# Reading the interface between a minibinder and a bacterial carrier domain

The starting design was a 93-residue minibinder, modelled with its second and third helices lying against a carrier domain-containing protein from bacteria. All structures and binding changes here came from a computer model judging predicted interfaces, and none was measured.

Target sequence: MMTDLTPAADAEARILEWLLARNPELQAIPDDMDLIESRVIDSLDFMEFVFLLEEVTGRSNLLDGVSVDAFRSLAAIRSTFLAG

Starting binder sequence: SELEELKREAERILRIVKRVFGAHPDPEYEKYYRFAERLKGILQFFRNHESEMTEDQAIRWLEAYRKLMKKVLREFKRDSGGATDEEAEEVLQ

Predicted starting complex, target first:
Amino acid sequence: MMTDLTPAADAEARILEWLLARNPELQAIPDDMDLIESRVIDSLDFMEFVFLLEEVTGRSNLLDGVSVDAFRSLAAIRSTFLAG
Amino acid sequence: SELEELKREAERILRIVKRVFGAHPDPEYEKYYRFAERLKGILQFFRNHESEMTEDQAIRWLEAYRKLMKKVLREFKRDSGGATDEEAEEVLQ
């Protein structure tokens, strides 16, 4: 095993890579950056992000009971979707 | 209204997408069945939260949803060698 990341850390790295790829002017995304107000995530990105989340978590029905605020920061995303 | 038209269009396109993906039994395309289920869940999220949106927000959301559905359908057409139908081609225009 060349890399021994925890499943949650690996998922978070993929999420970060995905966000940075869509925002090439950014070098990093602070944990508490407001991703909605900063326009890092718009409506299309949100929807494609759901596709990514299912892939990295293996879960379905991810949006059941979820508020828009769950996507407002990396910290919120981690606690909502990657906690475990 | 424009909002109601977009809602009807979203439902129609989702039905087309699910039909086209479901007609392709090859296990190699299993990811498209999952894409269809995810698209359904995203539209249900809109229905559940629409009352929290202004009309402008709902319109923009549904326009983004339409773009996503077309993107996934276009990818399916590419991967399947054109296994779409007349209604699906109309959507892709």
């Amino acid at each position: 095993m060349m890399t021994d990341l925890t499943p949650a850390a690996d998922a978070e790295a993929r999420i970060l890579e995905w966000l940075l790829a869509r925002n090439p002017e950014l070098q990093a995304i602070p944990d508490d950056m407001d991703l909605i107000e900063s326009r890092v995530i718009d409506s299309l990105d949100f929807m494609e992000f759901v596709f990514l989340l299912e892939e990295v978590t293996g879960r379905s029905n991810l949006l059941d009971g979820v508020s828009v605020d769950a996507f407002r920061s990396l910290a919120a995303i981690r606690s909502t979707f990657l906690a475990g | 209204s424009e909002l109601e038209e977009l809602k009807r269009e979203a439902e129609r396109i989702l039905r087309i997408v699910k039909r086209v993906f479901g007609a392709h039994p090859d296990p190699e395309y299993e990811k498209y069945y999952r894409f269809a289920e995810r698209l359904k869940g995203i539209l249900q999220f809109f229905r559940n939260h629409e009352s929290e949106m202004t009309e402008d927000q709902a319109i923009r959301w549904l326009e983004a949803y339409r773009k996503l559905m077309k993107k996934v359908l276009r990818e399916f057409k590419r991967d399947s060698g054109g296994a779409t139908d007349e209604e699906a081609e109309e959507v892709l225009q």

The target offered a largely hydrophobic helical face. Binder F35, R38, L39 and V72 gathered around target F51, while binder W61, A64 and Y65 met target M47, and binder I42 and L68 touched both. Binder F45 and H49 reached a neighbouring target loop, and binder R38 and K71 formed salt bridges with target E54 and E48, respectively.

Each candidate was compared with the parent sequence, meaning the best design so far. An edit was carried forward only where stated.

## 1. Y65R

Binder Y65, on helix 3, rested against target M47. With arginine there, predicted affinity was far lower. The candidate could not be placed reliably on the target, perhaps because a charged group made a poor substitute for an aromatic ring beside methionine.

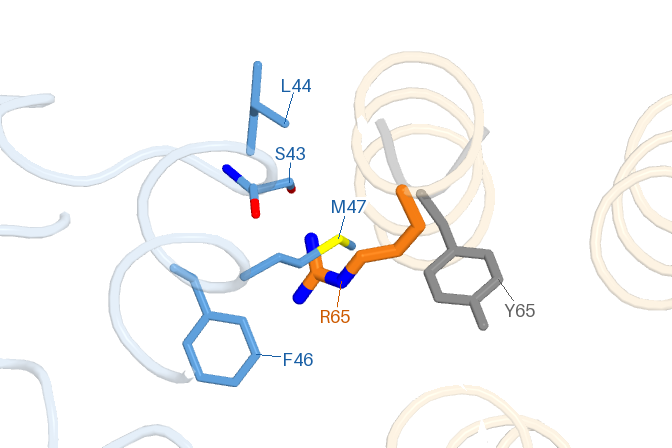
Y65R laid onto the parent sequence's pose near target S43, L44, F46 and M47, with the old side chain gray, the new one orange and target residues blue. Only one of the repeated predictions is pictured each time, with dashes for its possible hydrogen bonds; the text goes by what most predictions agree on, which may be fewer bonds.

## 2. L68W

Tryptophan replaced the helix 3 leucine that touched target M47 and F51. Predicted binding was greatly reduced, and no dependable arrangement of the complex emerged. The bulky indole probably did not fit the space that leucine had filled.

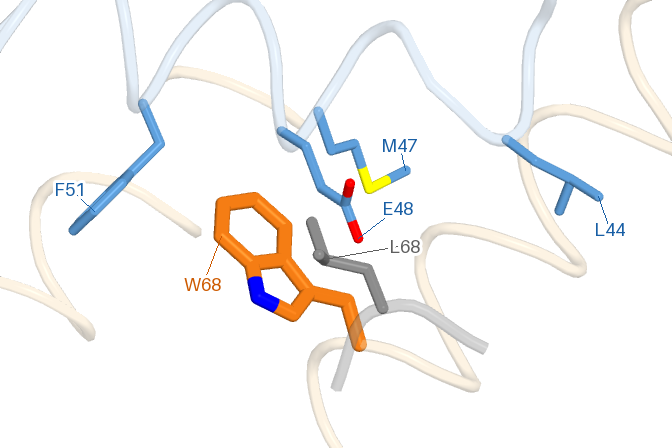
L68W with target L44, M47, E48 and F51.

## 3. R60E

This edit reversed the charge of binder R60, a helix 3 residue with no consistent target contact. The candidate was predicted to bind far better and became the parent sequence.

Binder E60 only grazed target S43, and binder L68 lost its contact with target F51, so the contacts did not explain the gain. A more favorable charge balance near the interface was one possibility.

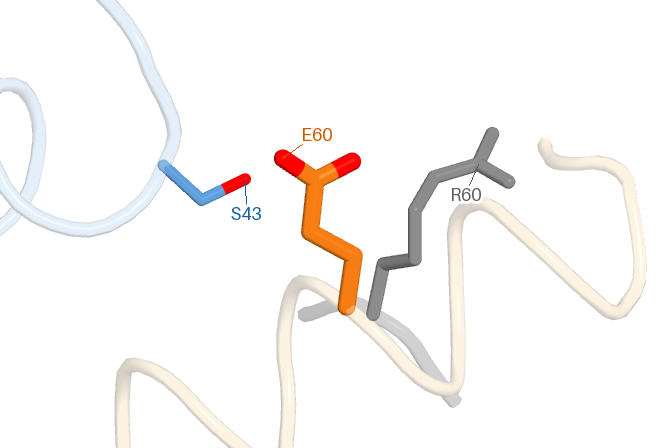
R60E beside target S43.

## 4. W61F

Binder W61 lay on target M47 from helix 3 and was changed to the smaller phenylalanine. Predicted affinity was lower. The new ring reached both target F46 and M47, but touching another residue apparently did not make up for losing tryptophan's broad surface.

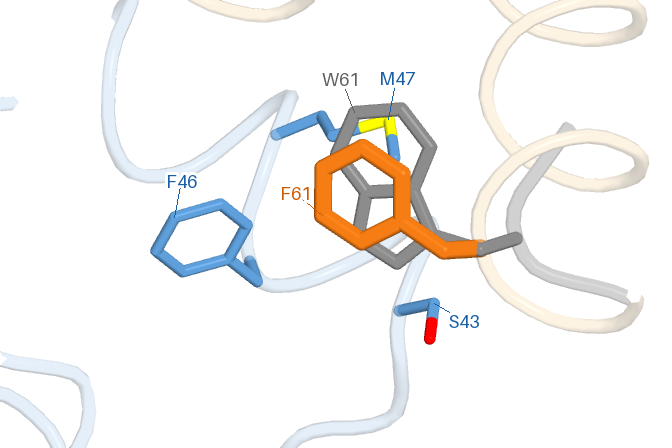
W61F with target S43, F46 and M47.

## 5. L68N

Binder L68, now against target L44 and M47, became asparagine, which is similar in size but polar. This candidate was predicted to bind far worse, and its placement was uncertain. Together with the tryptophan result, this suggested that the position needed both moderate size and a nonpolar surface.

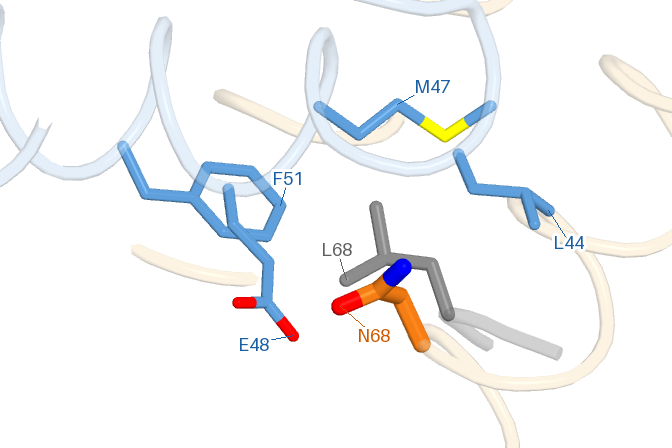
L68N among target L44, M47, E48 and F51.

## 6. R38K

On helix 2, binder R38 leaned on target F51 and paired with target E54. Lysine preserved the positive charge, and predicted binding was reduced.

Both the packing and the salt bridge persisted, and binder E60 gained a salt bridge to target R39. The contacts therefore offered no clear reason for the decline.

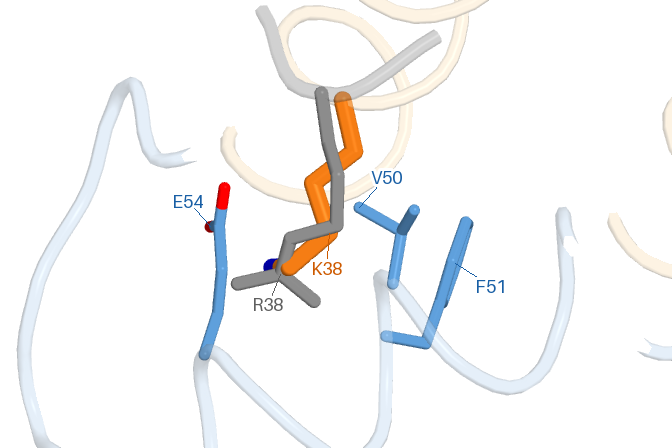
R38K near target V50, F51 and E54.

## 7. L39E

Glutamate replaced binder L39, a helix 2 neighbour of target F51. Predicted affinity was much lower, with no trustworthy model of the bound state. Burying a carboxylate against a phenyl ring would probably strip away its water without supplying a polar partner.

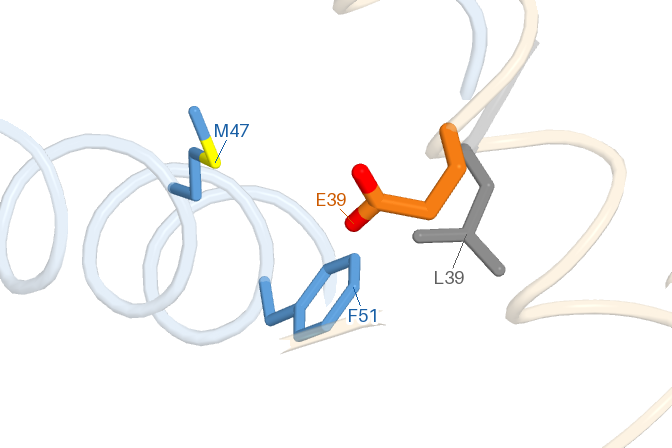
L39E with target M47 and F51.

## 8. W61T

The binder tryptophan covering target M47 was exchanged for a small, polar threonine. The edit was expected to reduce affinity sharply.

Binder T61 hydrogen-bonded to target S43 but left the methionine. Binder F45 and L68 gained contacts with target F71 and F51, respectively, while binder I42 lost target V50 and binder K71 lost its salt bridge. The trend from tryptophan through phenylalanine to threonine suggested that a large nonpolar surface mattered here.

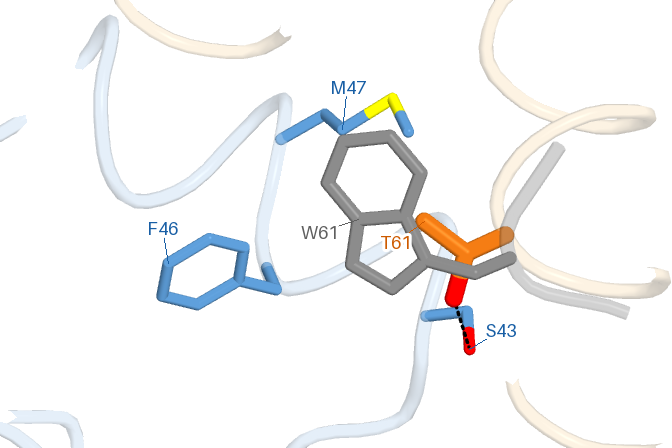
W61T beside target S43, F46 and M47.

## 9. R38F

Phenylalanine took the place of the binder arginine that met target F51 and E54. Predicted binding was strongly reduced.

The ring touched target V50, F51 and E54, without a salt bridge. Binder L39 lost target F51, and binder I42 exchanged target V50 and F51 for target L63. The ring may have made its own contacts at its neighbours' expense.

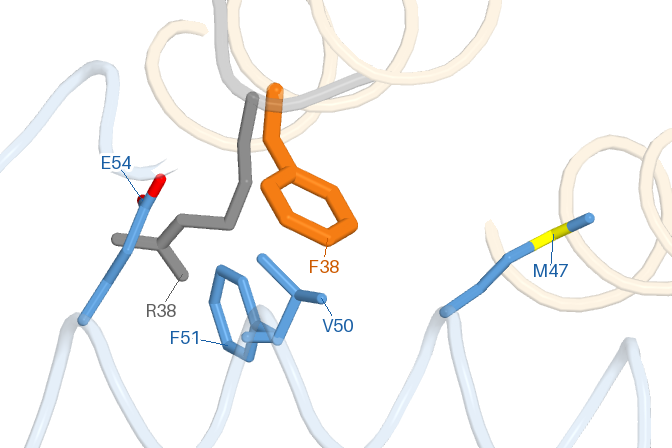
R38F with target M47, V50, F51 and E54.

## 10. A64L

Binder A64 on helix 3 nestled against target S43, L44 and M47. Enlarging it to leucine gave a far lower predicted affinity and left the binding geometry unresolved. Alanine's single methyl group probably allowed a close approach that leucine obstructed.

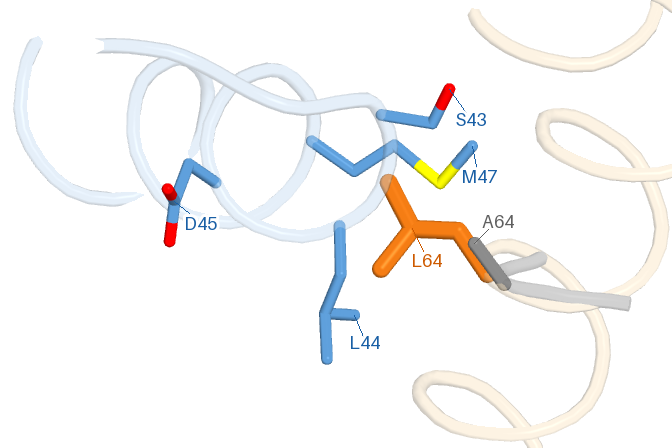
A64L laid onto the parent sequence's pose, with target S43, L44, D45 and M47.

## 11. K71Y

Binder K71, the helix 3 partner of target E48, became tyrosine. The candidate was predicted to bind worse. Tyrosine found no lasting contact with the target, so the missing salt bridge was the likely cost.

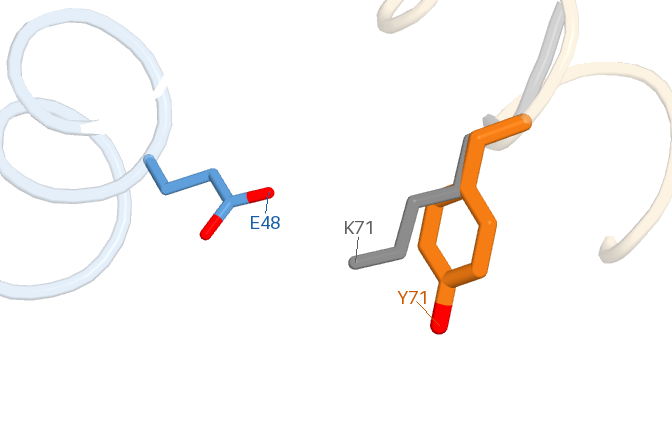
K71Y and target E48.

## 12. E52F

On helix 2, binder E52 just brushed target V68. With phenylalanine in its place, predicted binding was reduced. The ring did not settle against the target, and it may simply have left a greasy surface exposed where glutamate had suited the water.

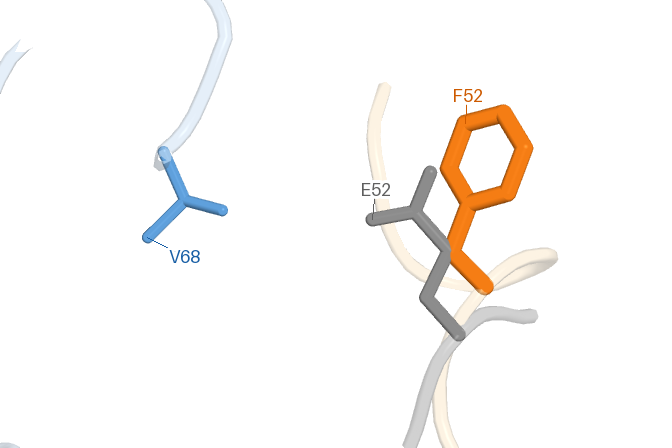
E52F and target V68.

## 13. L39Y

This candidate put tyrosine where binder L39 touched target F51. Its predicted affinity was far lower.

Tyrosine kept that contact, and binder E60 paired with target R39, but binder I42 lost target V50 and binder A64 lost target M47. The extra bulk plausibly disturbed the fit. Like glutamate, tyrosine also brought a polar group to a site that seemed to prefer plain hydrocarbon.

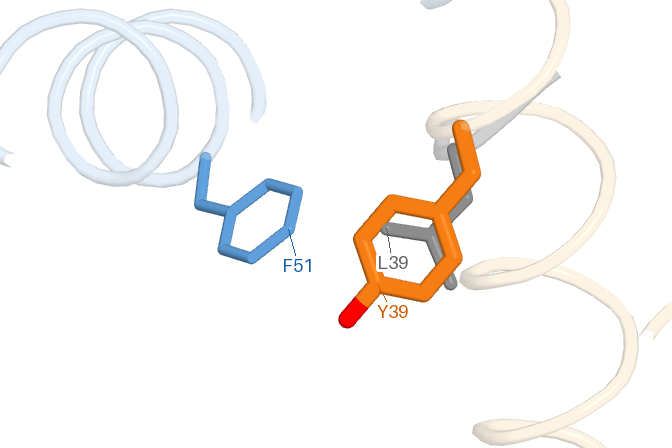
L39Y beside target F51.

## 14. R38T

Binder R38, with its packing against target F51 and salt bridge to target E54, was shortened to threonine. Predicted binding was improved, and the edit joined R60E in the parent sequence.

Binder T38 still touched both residues and now hydrogen-bonded to target E54, while binder L68 regained target F51. Given the lysine and phenylalanine results, a compact polar side chain may have satisfied the glutamate while leaving room for nearby packing. Positive charge did not appear necessary.

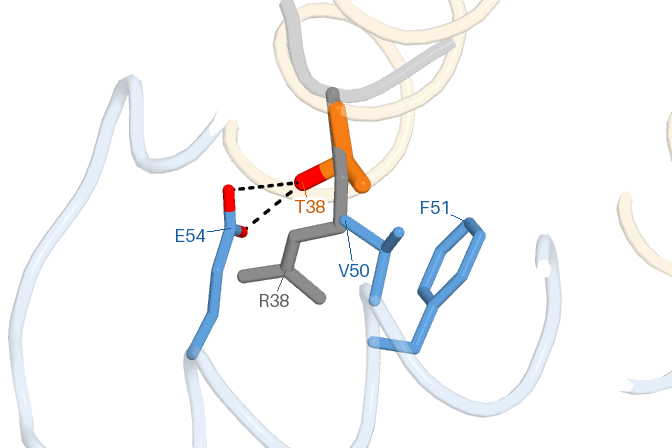
R38T with target V50, F51 and E54.

## 15. Y65L

Leucine replaced binder Y65 against target M47. The edit was expected to reduce affinity, although leucine maintained the contact. The penalty was milder than arginine's had been, suggesting that hydrophobicity helped but an aromatic face suited the sulfur-containing methionine better.

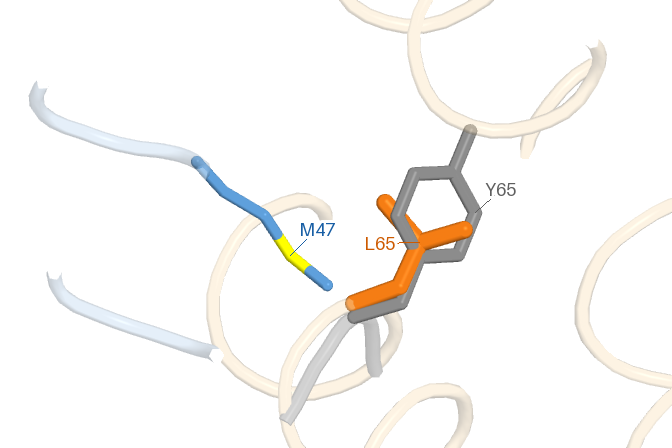
Y65L next to target M47.

## 16. E60N

Binder E60, which had no persistent target contact in this parent sequence, became neutral asparagine. Predicted affinity was lower.

Asparagine made no regular contact either, leaving the cause open. Attraction to target R39, which the glutamate had reached in candidates 6 and 13, could explain its advantage over both asparagine and arginine.

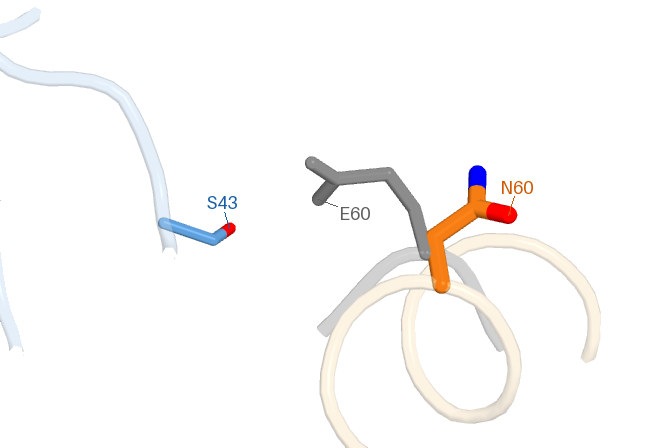
E60N and target S43.

## 17. F45I

From helix 2, binder F45 spanned target F46, L63, S67 and V68. The isoleucine candidate was predicted to bind much worse.

Binder I45 traded target S67 for target F71, binder R34 reached target S60, and binder I42 lost target F51. A branched side chain probably filled this patch differently from a flat ring, shifting the helix's packing.

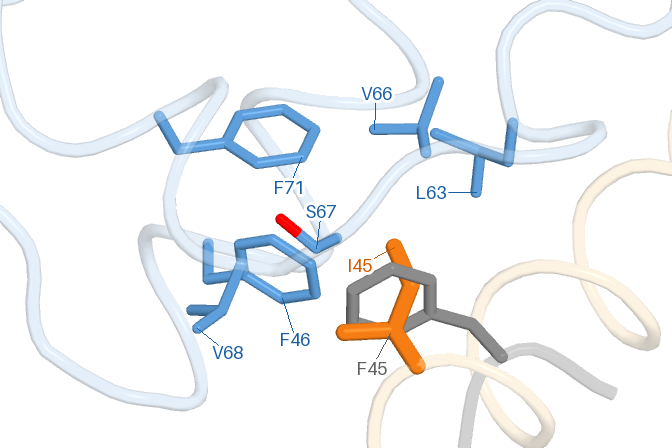
F45I among target F46, L63, V66, S67, V68 and F71.

## 18. F35M

Methionine replaced binder F35, another helix 2 contact of target F51. Predicted binding was essentially unchanged, and the parent sequence stayed. Binder M35 still met that ring, though binder I42 no longer did. A flexible hydrophobic chain seemed an adequate substitute here.

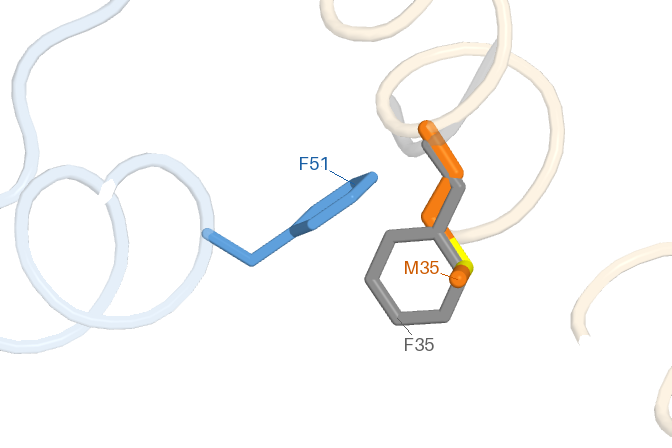
F35M beside target F51.

## 19. Y33R

Binder Y33, on helix 2 without a stable target contact, became arginine. Predicted affinity was about the same, and the edit was not kept. Arginine also stayed clear of the target, consistent with a position outside the interface.

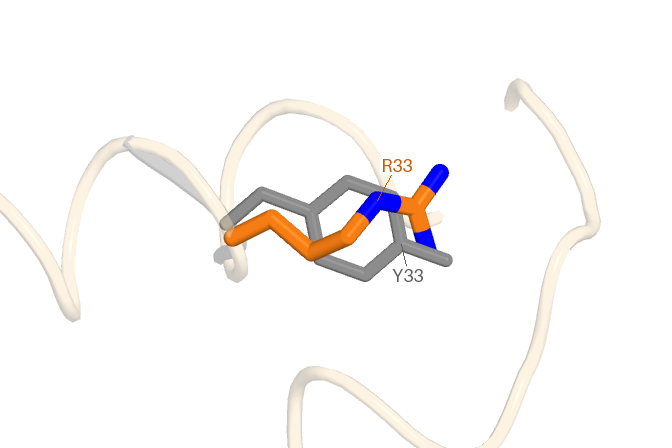
Y33R, with no target residue near enough to draw.

## The final design and what the target favored

The best design was candidate 14, carrying R38T/R60E, and it was predicted to bind far better than the start.

Final binder sequence: SELEELKREAERILRIVKRVFGAHPDPEYEKYYRFAETLKGILQFFRNHESEMTEDQAIEWLEAYRKLMKKVLREFKRDSGGATDEEAEEVLQ

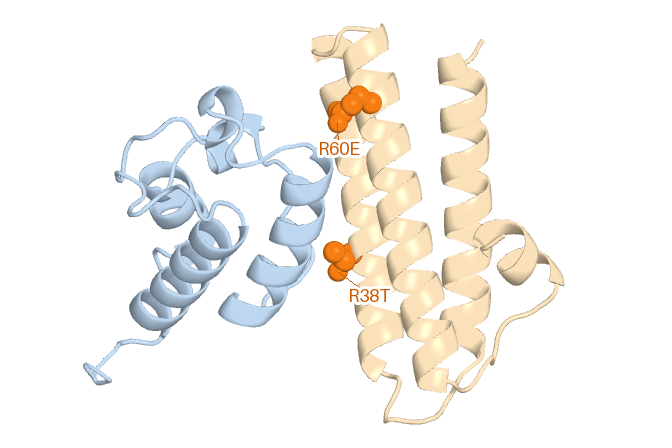
The final complex, with the target pale blue, the binder pale orange and the R38T/R60E side chains as orange spheres.

The predictions favored a closely fitted hydrophobic surface around target M47 and F51. On binder helix 3, that meant large aromatics at W61 and Y65, a small A64 and a medium-sized, nonpolar L68. On binder helix 2, it meant leucine at 39 and the F45 ring against target F46, L63 and V68, while position 35 accepted phenylalanine or methionine. Binder I42 bridged the central patch and binder H49 hydrogen-bonded to the backbone of target V66, but neither was varied.

Around this core, the predictions preferred a short hydrogen-bonding threonine at binder 38 for target E54, lysine at binder 71 for target E48, and glutamate at binder 60 despite its scant direct contact. They argued against putting charged or polar groups into the core, adding bulk at binder 39, 64 or 68, giving up the rings at binder 45, 61 or 65, and placing aromatics at binder 38, 52 or 71.